Antibody binding to a MoaD/ThiS family protein

The binder, an antibody Fv, covers a surface of a MoaD/ThiS family protein built mostly of strands and loops, where hydrophobic side chains lie among acidic and basic ones. All structures and binding outcomes here are computed, not measured.

Target: MALRIKLFGTLAHLAKTHELNIKLEREKPIGEILREYIPNYDKLKDVIIIVNGLRVNEEFLVKEGDEIKVFPVISGG

Starting binder: VH: QVQLQQSGPELVRPGVSVKISCKGSGHSFTDSFIHWVRQSHVKSLEWIGVIDTDSGVTNYNQRFKGKATMTVDKSSSTAYLELARLTSEDSAIYYCSRDDYSDEGLDSYWGQGTTLTVSS VL: DIMLTQSPLSLPVSLGDQASISCRSSQGLYYPGQGNFLEWYLQKPGQSPKLLIYKGSTRASGVPDRFSGSGSGTDFILKISRVEAEDLGVYYCFQTYGLSPTFGGGTKLEIK

This is the structural model for those sequences.
């Protein structure tokens, strides 16, 4: 199974897609994946990462079969 | 608008199983996350787990693994919580809640609760 | 599990008073670039919980601005600038930083 990441709002624009499907050889921190695939990810603030329904921080280890949704919060806009 | 309607109260004997339902109405049921939480006089609020209604993927509080099983039926827009091998410690009000994340932030919707009484 | 300790357990007030409710976490709930992993809920008598604050300080939709959340890391405060009758009930903090989310024990806001 691939790792599925749904991207919302500004994240979809930066990545030029609403969904990433990524083959992983092993568990990885979700932050590493987002930095790799989303240009200027580190410049975003108040990012919300949901893995299998739980809000997590960037250090959370994800694996193939996990369902991931990432939202930028409109902070002041 | 989003509404969650839970099944009615349950009075059961110890040792049996029960299945509580949580029916969603409004748009986008399959684009949401359904949490299960219980509330007792002794332990107040306890998080049981969450199910992604799109994929059916679950995440359980370790304390409820083997006790709780969460499922979803997309065709009826209904989430289910099954509780096994009931004891009096399982007597509580069981809530489903729905988290919707969007550009506008987090919206959280709760069912009315289902009272479970386990007694001999 | 991350433990959340609320104080006080009961907070008697007069209508119009300011109220402050504390939530202390056994470990930090802040992550740079994502904020605090803490929510506040109000459960009015006979009702389900309702979300007031998420990320420690962001008001949920429809929540009056007399509610404010503050604090970071391990110490969080919910303030109500002018208590109204509809604000009475039990307030819970809730964390999603750990492997399993946990609730605080609750603070009952009641008329003295």
């Amino acid at each position: 199974m691939a790792l599925r990441i749904k991207l919302f709002g500004t994240l979809a624009h930066l990545a030029k897609t609403h969904e990433l499907n990524i083959k992983l050889e092993r568990e990885k921190p979700i932050g590493e994946i987002l930095r790799e695939y989303i240009p200027n990810y580190d410049k975003l603030k108040d990012v919300i990462i949901i893995v299998n329904g739980l809000r997590v921080n960037e250090e959370f280890l994800v694996k193939e079969g996990d369902e991931i949704k990432v939202f930028p919060v409109i902070s002041g806009g | 608008q989003v509404q969650l309607q839970q099944s009615g109260p349950e009075l059961v004997r110890p040792g049996v199983s029960v299945k509580i339902s949580c029916k969603g109405s409004g748009h986008s049921f399959t684009d949401s996350f359904i949490h299960w939480v219980r509330q007792s006089h002794v332990k107040s609020l306890e998080w049981i787990g969450v199910i992604d209604t799109d994929s059916g993927v679950t995440n359980y509080n370790q304390r409820f693994k083997g006790k709780a099983t969460m499922t979803v039926d997309k065709s009826s827009s209904t989430a289910y919580l099954e509780l096994a091998r009931l004891t009096s410690e399982d007597s509580a009000i069981y809530y489903c809640s729905r988290d919707d994340y969007s550009d506008e932030g987090l919206d959280s919707y709760w069912g009315q609760g289902t009272t479970l009484t386990v007694s001999s | 599990d991350i433990m959340l300790t609320q104080s006080p357990l009961s907070l008697p007030v007069s209508l119009g008073d300011q109220a402050s409710i504390s939530c202390r976490s056994s470990q930090g709930l802040y992550y740079p670039g994502q904020g605090n992993f803490l929510e506040w809920y109000l459960q009015k008598p006979g009702q389900s919980p309702k979300l007031l604050i998420y990320k420690g300080s962001t008001r949920a939709s429809g929540v009056p601005d007399r509610f404010s959340g503050s604090g970071s890391g391990t110490d969080f405060i919910l303030k109500i600038s002018r208590v109204e009758a509809e604000d009475l009930g039990v307030y819970y903090c809730f964390q999603t930083y750990g492997l399993s989310p946990t609730f605080g024990g609750g603070t009952k806001l009641e008329i003295k």

H: and L: mark the binder's heavy and light chains, each numbered sequentially; unprefixed residues belong to the target. Each variant is made from, and compared with, the incumbent, the best design so far.

1. What does H:F33->W + H:D103->E do? Result: Predicted binding is weaker. In the incumbent, H:F33 in CDR-H1 rests against I50, G53 and K69, and H:D103 in CDR-H3 meets I74. The variant cannot be placed reliably, so its contacts offer no explanation.

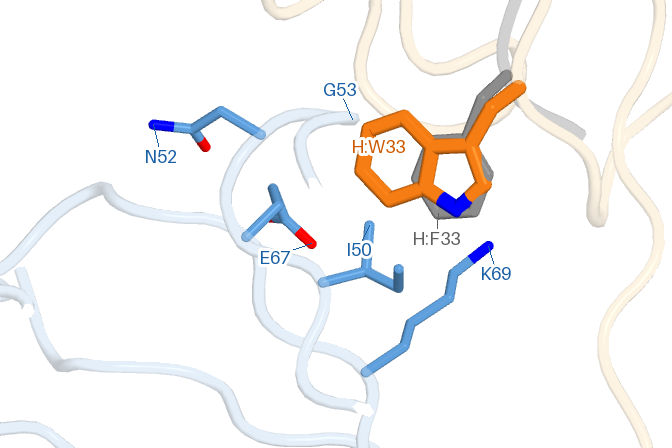
H:F33->W near I50, G53 and K69, with the old side chain gray, the new one orange and target residues blue. In every panel, a dashed line is a polar contact in that particular model; only those that persist from model to model count as bonds in the text.

2. How does L:L99->K fare? Result: Predicted binding is stronger, and this variant becomes the incumbent. Leucine and lysine alike only graze L54 from CDR-L3, so the contacts do not explain the gain.

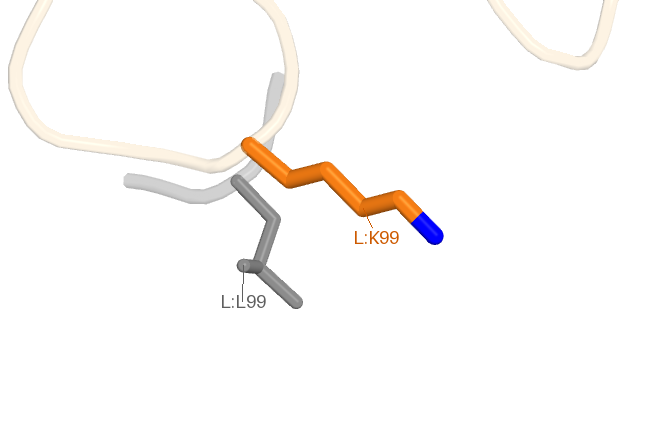
L:L99->K, with no target residue close enough to draw.

3. What follows from H:D31->N + H:S55->A? Result: The pair is expected to enhance affinity and is kept. In CDR-H1, H:N31 trades the aspartate's salt bridge with K6 for contact with F8. In CDR-H2, alanine lies against E67 as serine did. Either replacement could be responsible.

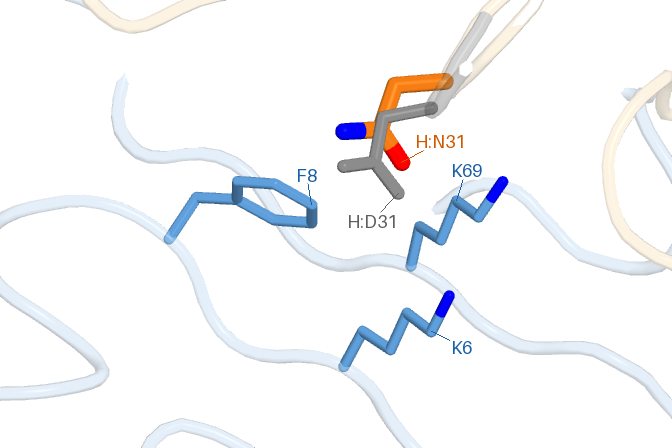
H:D31->N beside K6, F8 and K69.

4. What about H:S102->I + L:G33->L? Result: Predicted binding weakens. In CDR-L1, L:G33 makes backbone hydrogen bonds with D46 and V47, whereas leucine only brushes that stretch, perhaps because it has no polar group to offer there. In CDR-H3, isoleucine loses serine's faint contact with F71 and P72.

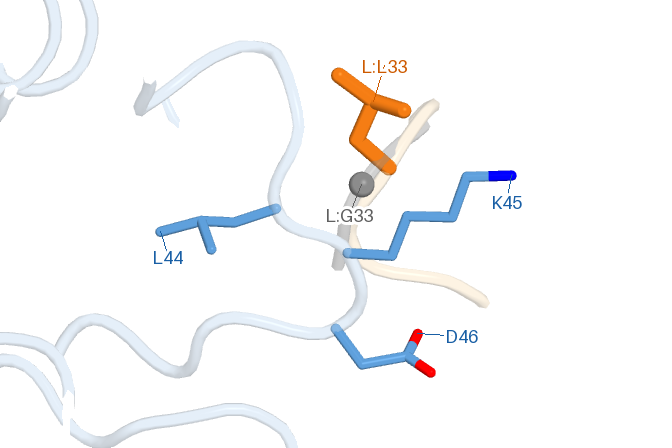
L:G33->L beside L44, K45 and D46.

5. What is the effect of H:V50->T + H:D52->R? Result: Predicted binding is much weaker. In CDR-H2, threonine loosens valine's fit against G53 and L54. Arginine bonds to the G65 backbone, but the aspartate's salt bridge with K69 disappears, as does that of H:D54 with K6. A positive charge probably suits these lysines poorly.

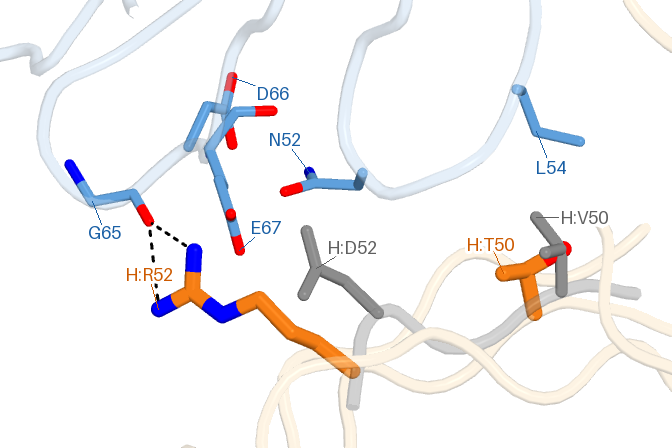
H:V50->T + H:D52->R near L54, G65 and E67, with the old binder laid onto the new pose.

6. How does H:D52->Y + L:N36->D compare? Result: It is expected to reduce affinity greatly. Tyrosine removes a charge that pairs with K69, while aspartate replaces a CDR-L1 residue whose backbone bonds to R55. No dependable pose emerges, leaving the cause uncertain.

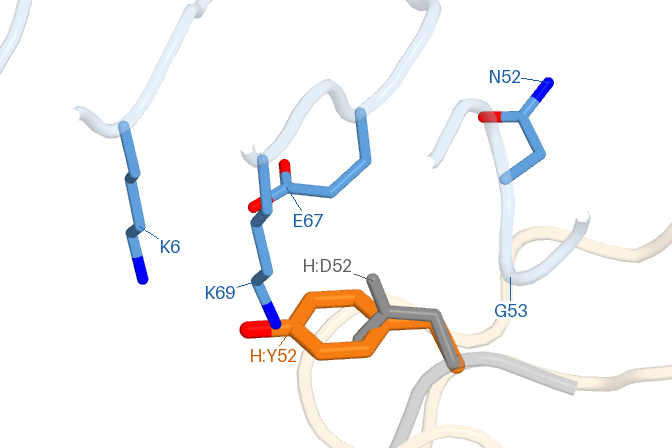
H:D52->Y near K6, E67 and K69, overlaid on the incumbent's pose.

7. What happens with H:D54->R + H:Y101->L? Result: Predicted binding is weaker. H:D54 in CDR-H2 forms salt bridges with K6 and K69, and H:Y101 in CDR-H3 covers hydrophobic I48, I50 and F71. The variant sits differently, with arginine against E36 and leucine against T10. Reversing the charge, losing the ring, or both may dislodge it.

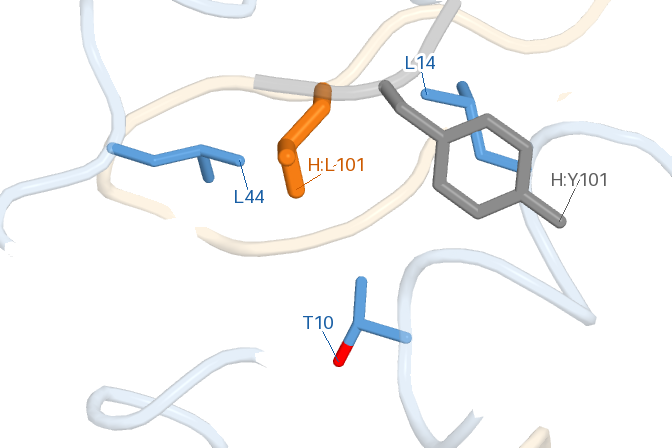
H:Y101->L near T10, L14 and L44, with the old binder laid onto the new pose.

8. What does H:E104->L + L:N36->E do? Result: The pair is expected to reduce affinity. Leucine in CDR-H3 skims I74 just as glutamate did. L:E36 loses the backbone hydrogen bond to R55, and L:K55 also parts from that arginine, suggesting a looser hold there.

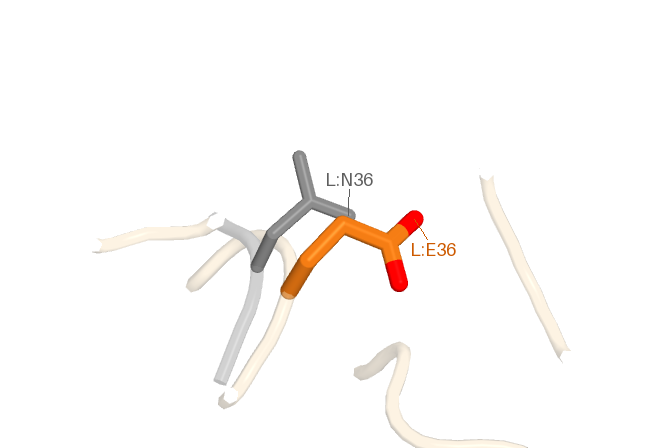
L:N36->E, with no target residue close enough to draw.

9. How does L:Y31->K fare? Result: Predicted binding is weaker. The CDR-L1 tyrosine lies across N57, E58 and E59. Lysine gains a salt bridge with E59 but leaves E58. A broad ring seems worth more here than an added charge pair.

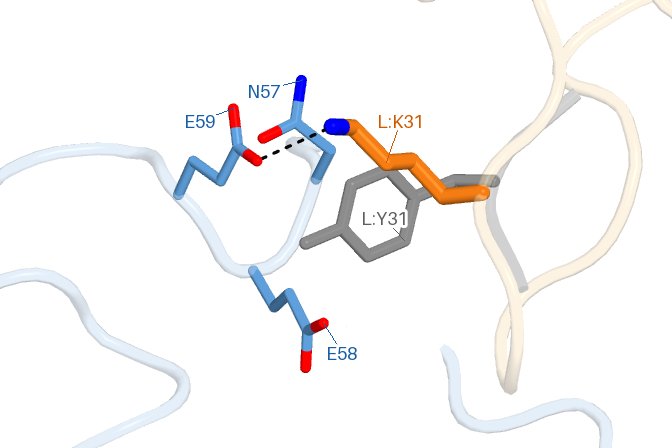
L:Y31->K beside N57, E58 and E59.

10. What about L:Y31->T + L:F37->E? Result: Predicted binding is far weaker. The two CDR-L1 rings together cover R55 through E59, which their replacements scarcely reach. Hydrogen bonds from L:G33 to D46 and from L:Q34 to R55 and V56 also vanish, despite new ones from CDR-H3. The rings may help seat the whole loop.

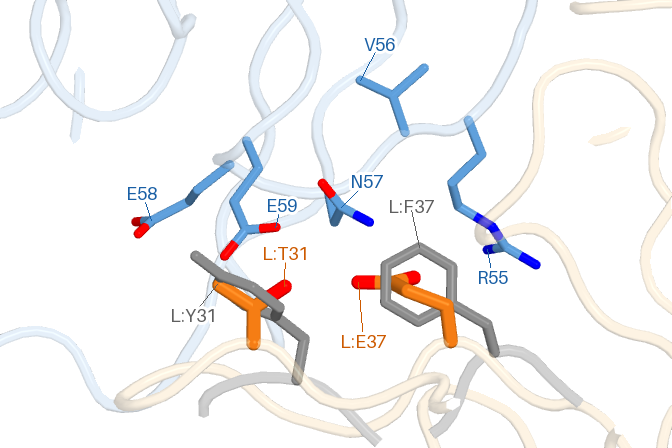
L:Y31->T + L:F37->E along R55 through E59.

11. What follows from H:D52->H? Result: This replacement is expected to reduce affinity sharply. Histidine rests against E67 but forms no salt bridge with K69, and H:D54 loses its bridges to K6 and K69. The aspartate therefore appears to support a charge network that outweighs its closeness to acidic E67.

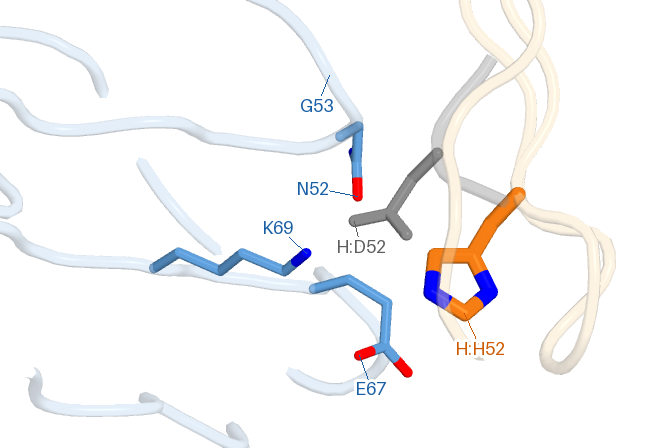
H:D52->H among N52, G53, E67 and K69.

12. How does H:D52->Y + L:F37->G compare? Result: Predicted binding is much weaker. The variant lacks both an acid facing K69 and the ring covering R55, V56 and N57. Its pose is too uncertain to reveal new contacts.

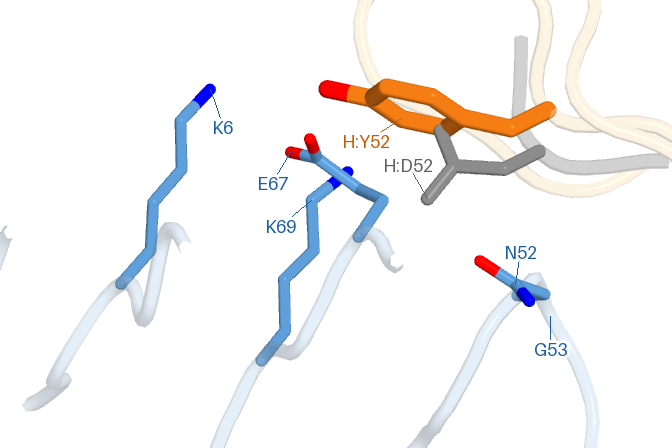
H:D52->Y near K6, E67 and K69, overlaid on the incumbent's pose.

13. What happens with H:D52->I + L:F37->S? Result: A large reduction in affinity is expected. Isoleucine cannot form a salt bridge with K69, and serine offers far less surface than phenylalanine. Without a trustworthy pose, these remain only plausible causes.

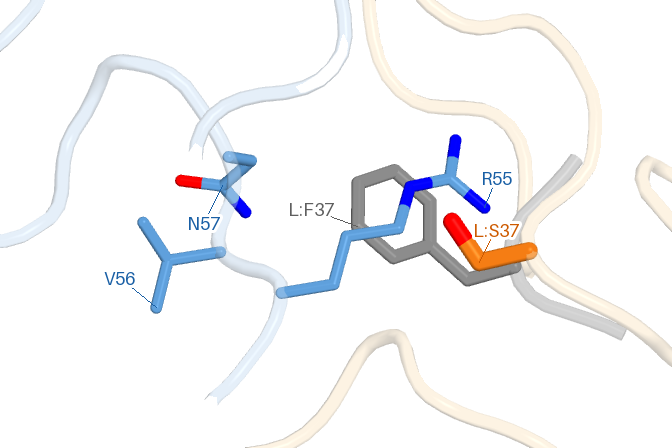
L:F37->S near R55, V56 and N57, overlaid on the incumbent's pose.

14. What is the effect of H:D52->Y + L:N36->F? Result: Predicted binding is far weaker. Bulky rings replace the polar residues facing K69 and R55, and the variant has no reliable placement. Judging from variant 11, losing the aspartate could be enough.

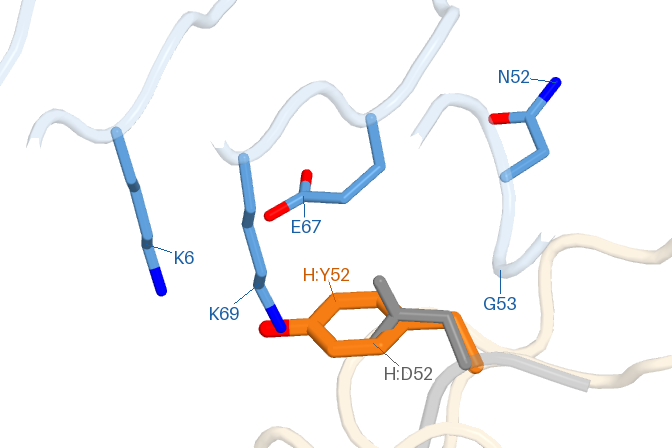
H:D52->Y near K6, E67 and K69, overlaid on the incumbent's pose.

15. What does H:T58->A + L:Y31->F do? Result: Predicted binding is essentially unchanged, and the incumbent stays. Alanine in CDR-H2 grazes N52 as threonine did. Phenylalanine still covers N57, E58 and E59, suggesting that the ring matters more than its hydroxyl.

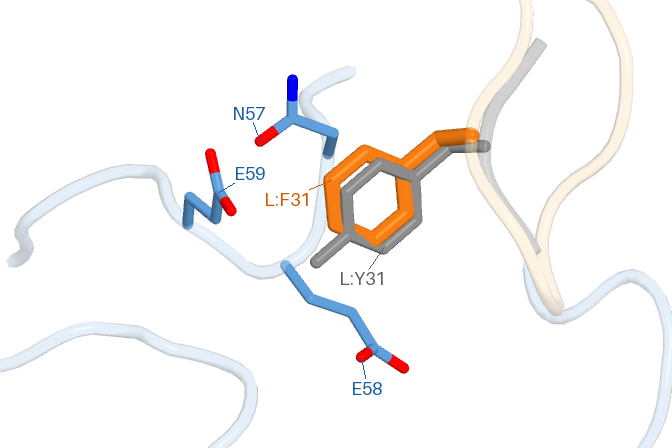
L:Y31->F beside N57, E58 and E59.

16. How does H:V57->G + H:D103->E fare? Result: Predicted binding is stronger, and both replacements are kept. In CDR-H2, valine's packing against N52 and E67 gives way to backbone hydrogen bonds from H:G57 and H:A55 to E67, perhaps because glycine allows a closer approach. The longer H:E103 makes only glancing contacts around G9 and I74. It also appeared in variant 1, but never alone, so its contribution is unclear.

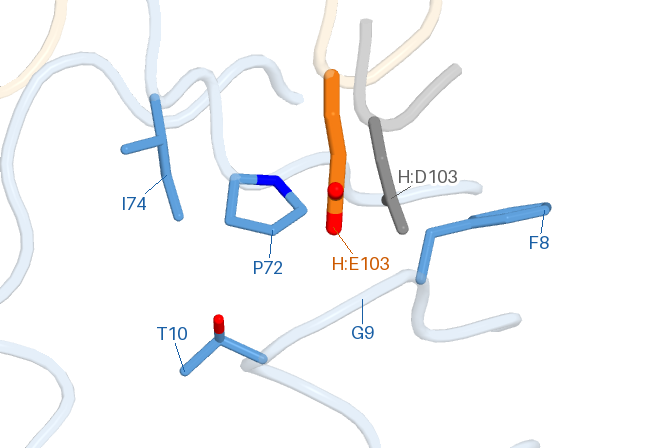
H:D103->E near G9, T10, P72 and I74.

17. What about H:Y101->W + L:G33->R? Result: The pair is expected to enhance affinity and is carried forward. Tryptophan retains tyrosine's contacts with I48, I50 and F71 and adds R55 and V73. Arginine keeps the backbone bond with D46, adding salt bridges with D42 and E58 and hydrogen bonds to the Y41 and L44 backbones, although it nears positively charged R35. H:E103 also settles against G9, T10 and P72. Wider hydrophobic cover and charge pairing may both help; their shares cannot be separated.

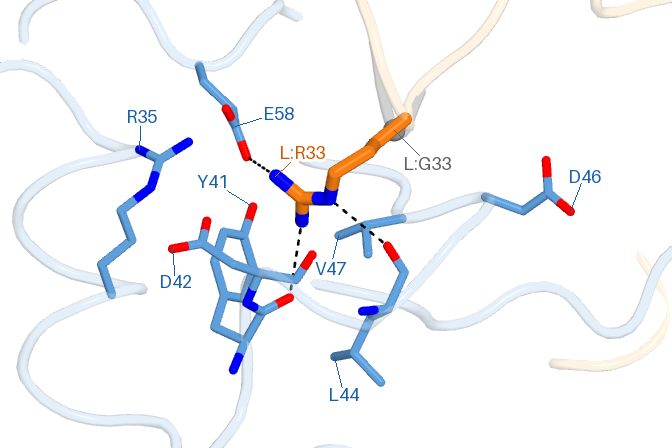
L:G33->R among R35, Y41, D42, L44, D46 and E58.

Variant 17 is the best design overall, with far stronger predicted binding than the start. It carries H:D31->N + H:S55->A + H:V57->G + H:Y101->W + H:D103->E + L:G33->R + L:L99->K, and its interface is modelled with confidence.

Final binder: VH: QVQLQQSGPELVRPGVSVKISCKGSGHSFTNSFIHWVRQSHVKSLEWIGVIDTDAGGTNYNQRFKGKATMTVDKSSSTAYLELARLTSEDSAIYYCSRDDWSEEGLDSYWGQGTTLTVSS VL: DIMLTQSPLSLPVSLGDQASISCRSSQGLYYPRQGNFLEWYLQKPGQSPKLLIYKGSTRASGVPDRFSGSGSGTDFILKISRVEAEDLGVYYCFQTYGKSPTFGGGTKLEIK

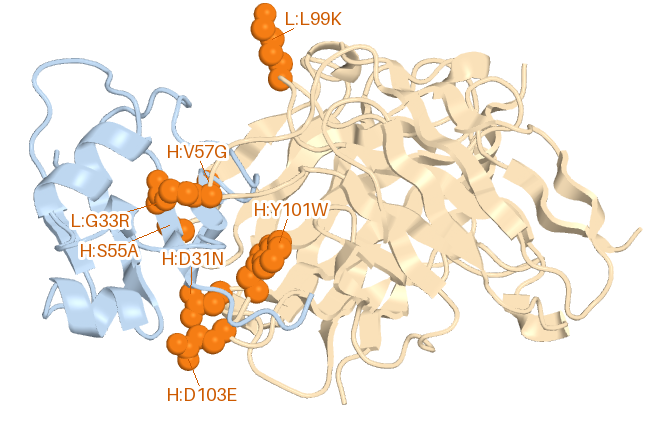
The final complex, with the target pale blue, the binder pale orange and side chains that differ from the start as orange spheres.

Against this target, the predictions favor acids at H:52 and H:54, facing the K6 and K69 pair; the evidence is clearest for H:D52. They favor a large aromatic at H:101 over I48, I50 and F71, a patch shared with H:F33, and rings at L:31 and L:37 along R55 through E59. Tyrosine or phenylalanine appears to serve at L:31.

On the evidence of paired replacements, they also favor small residues at H:55 and H:57, whose backbones bond to E67, and arginine at L:33, reaching D42 and E58. They argue against replacing H:D52 with a neutral or basic residue and against trading the L:31 ring for a charge. Less certainly, since each came with another replacement, they discourage arginine at H:54, leucine at H:101 or L:33, and giving up L:N36 or L:F37.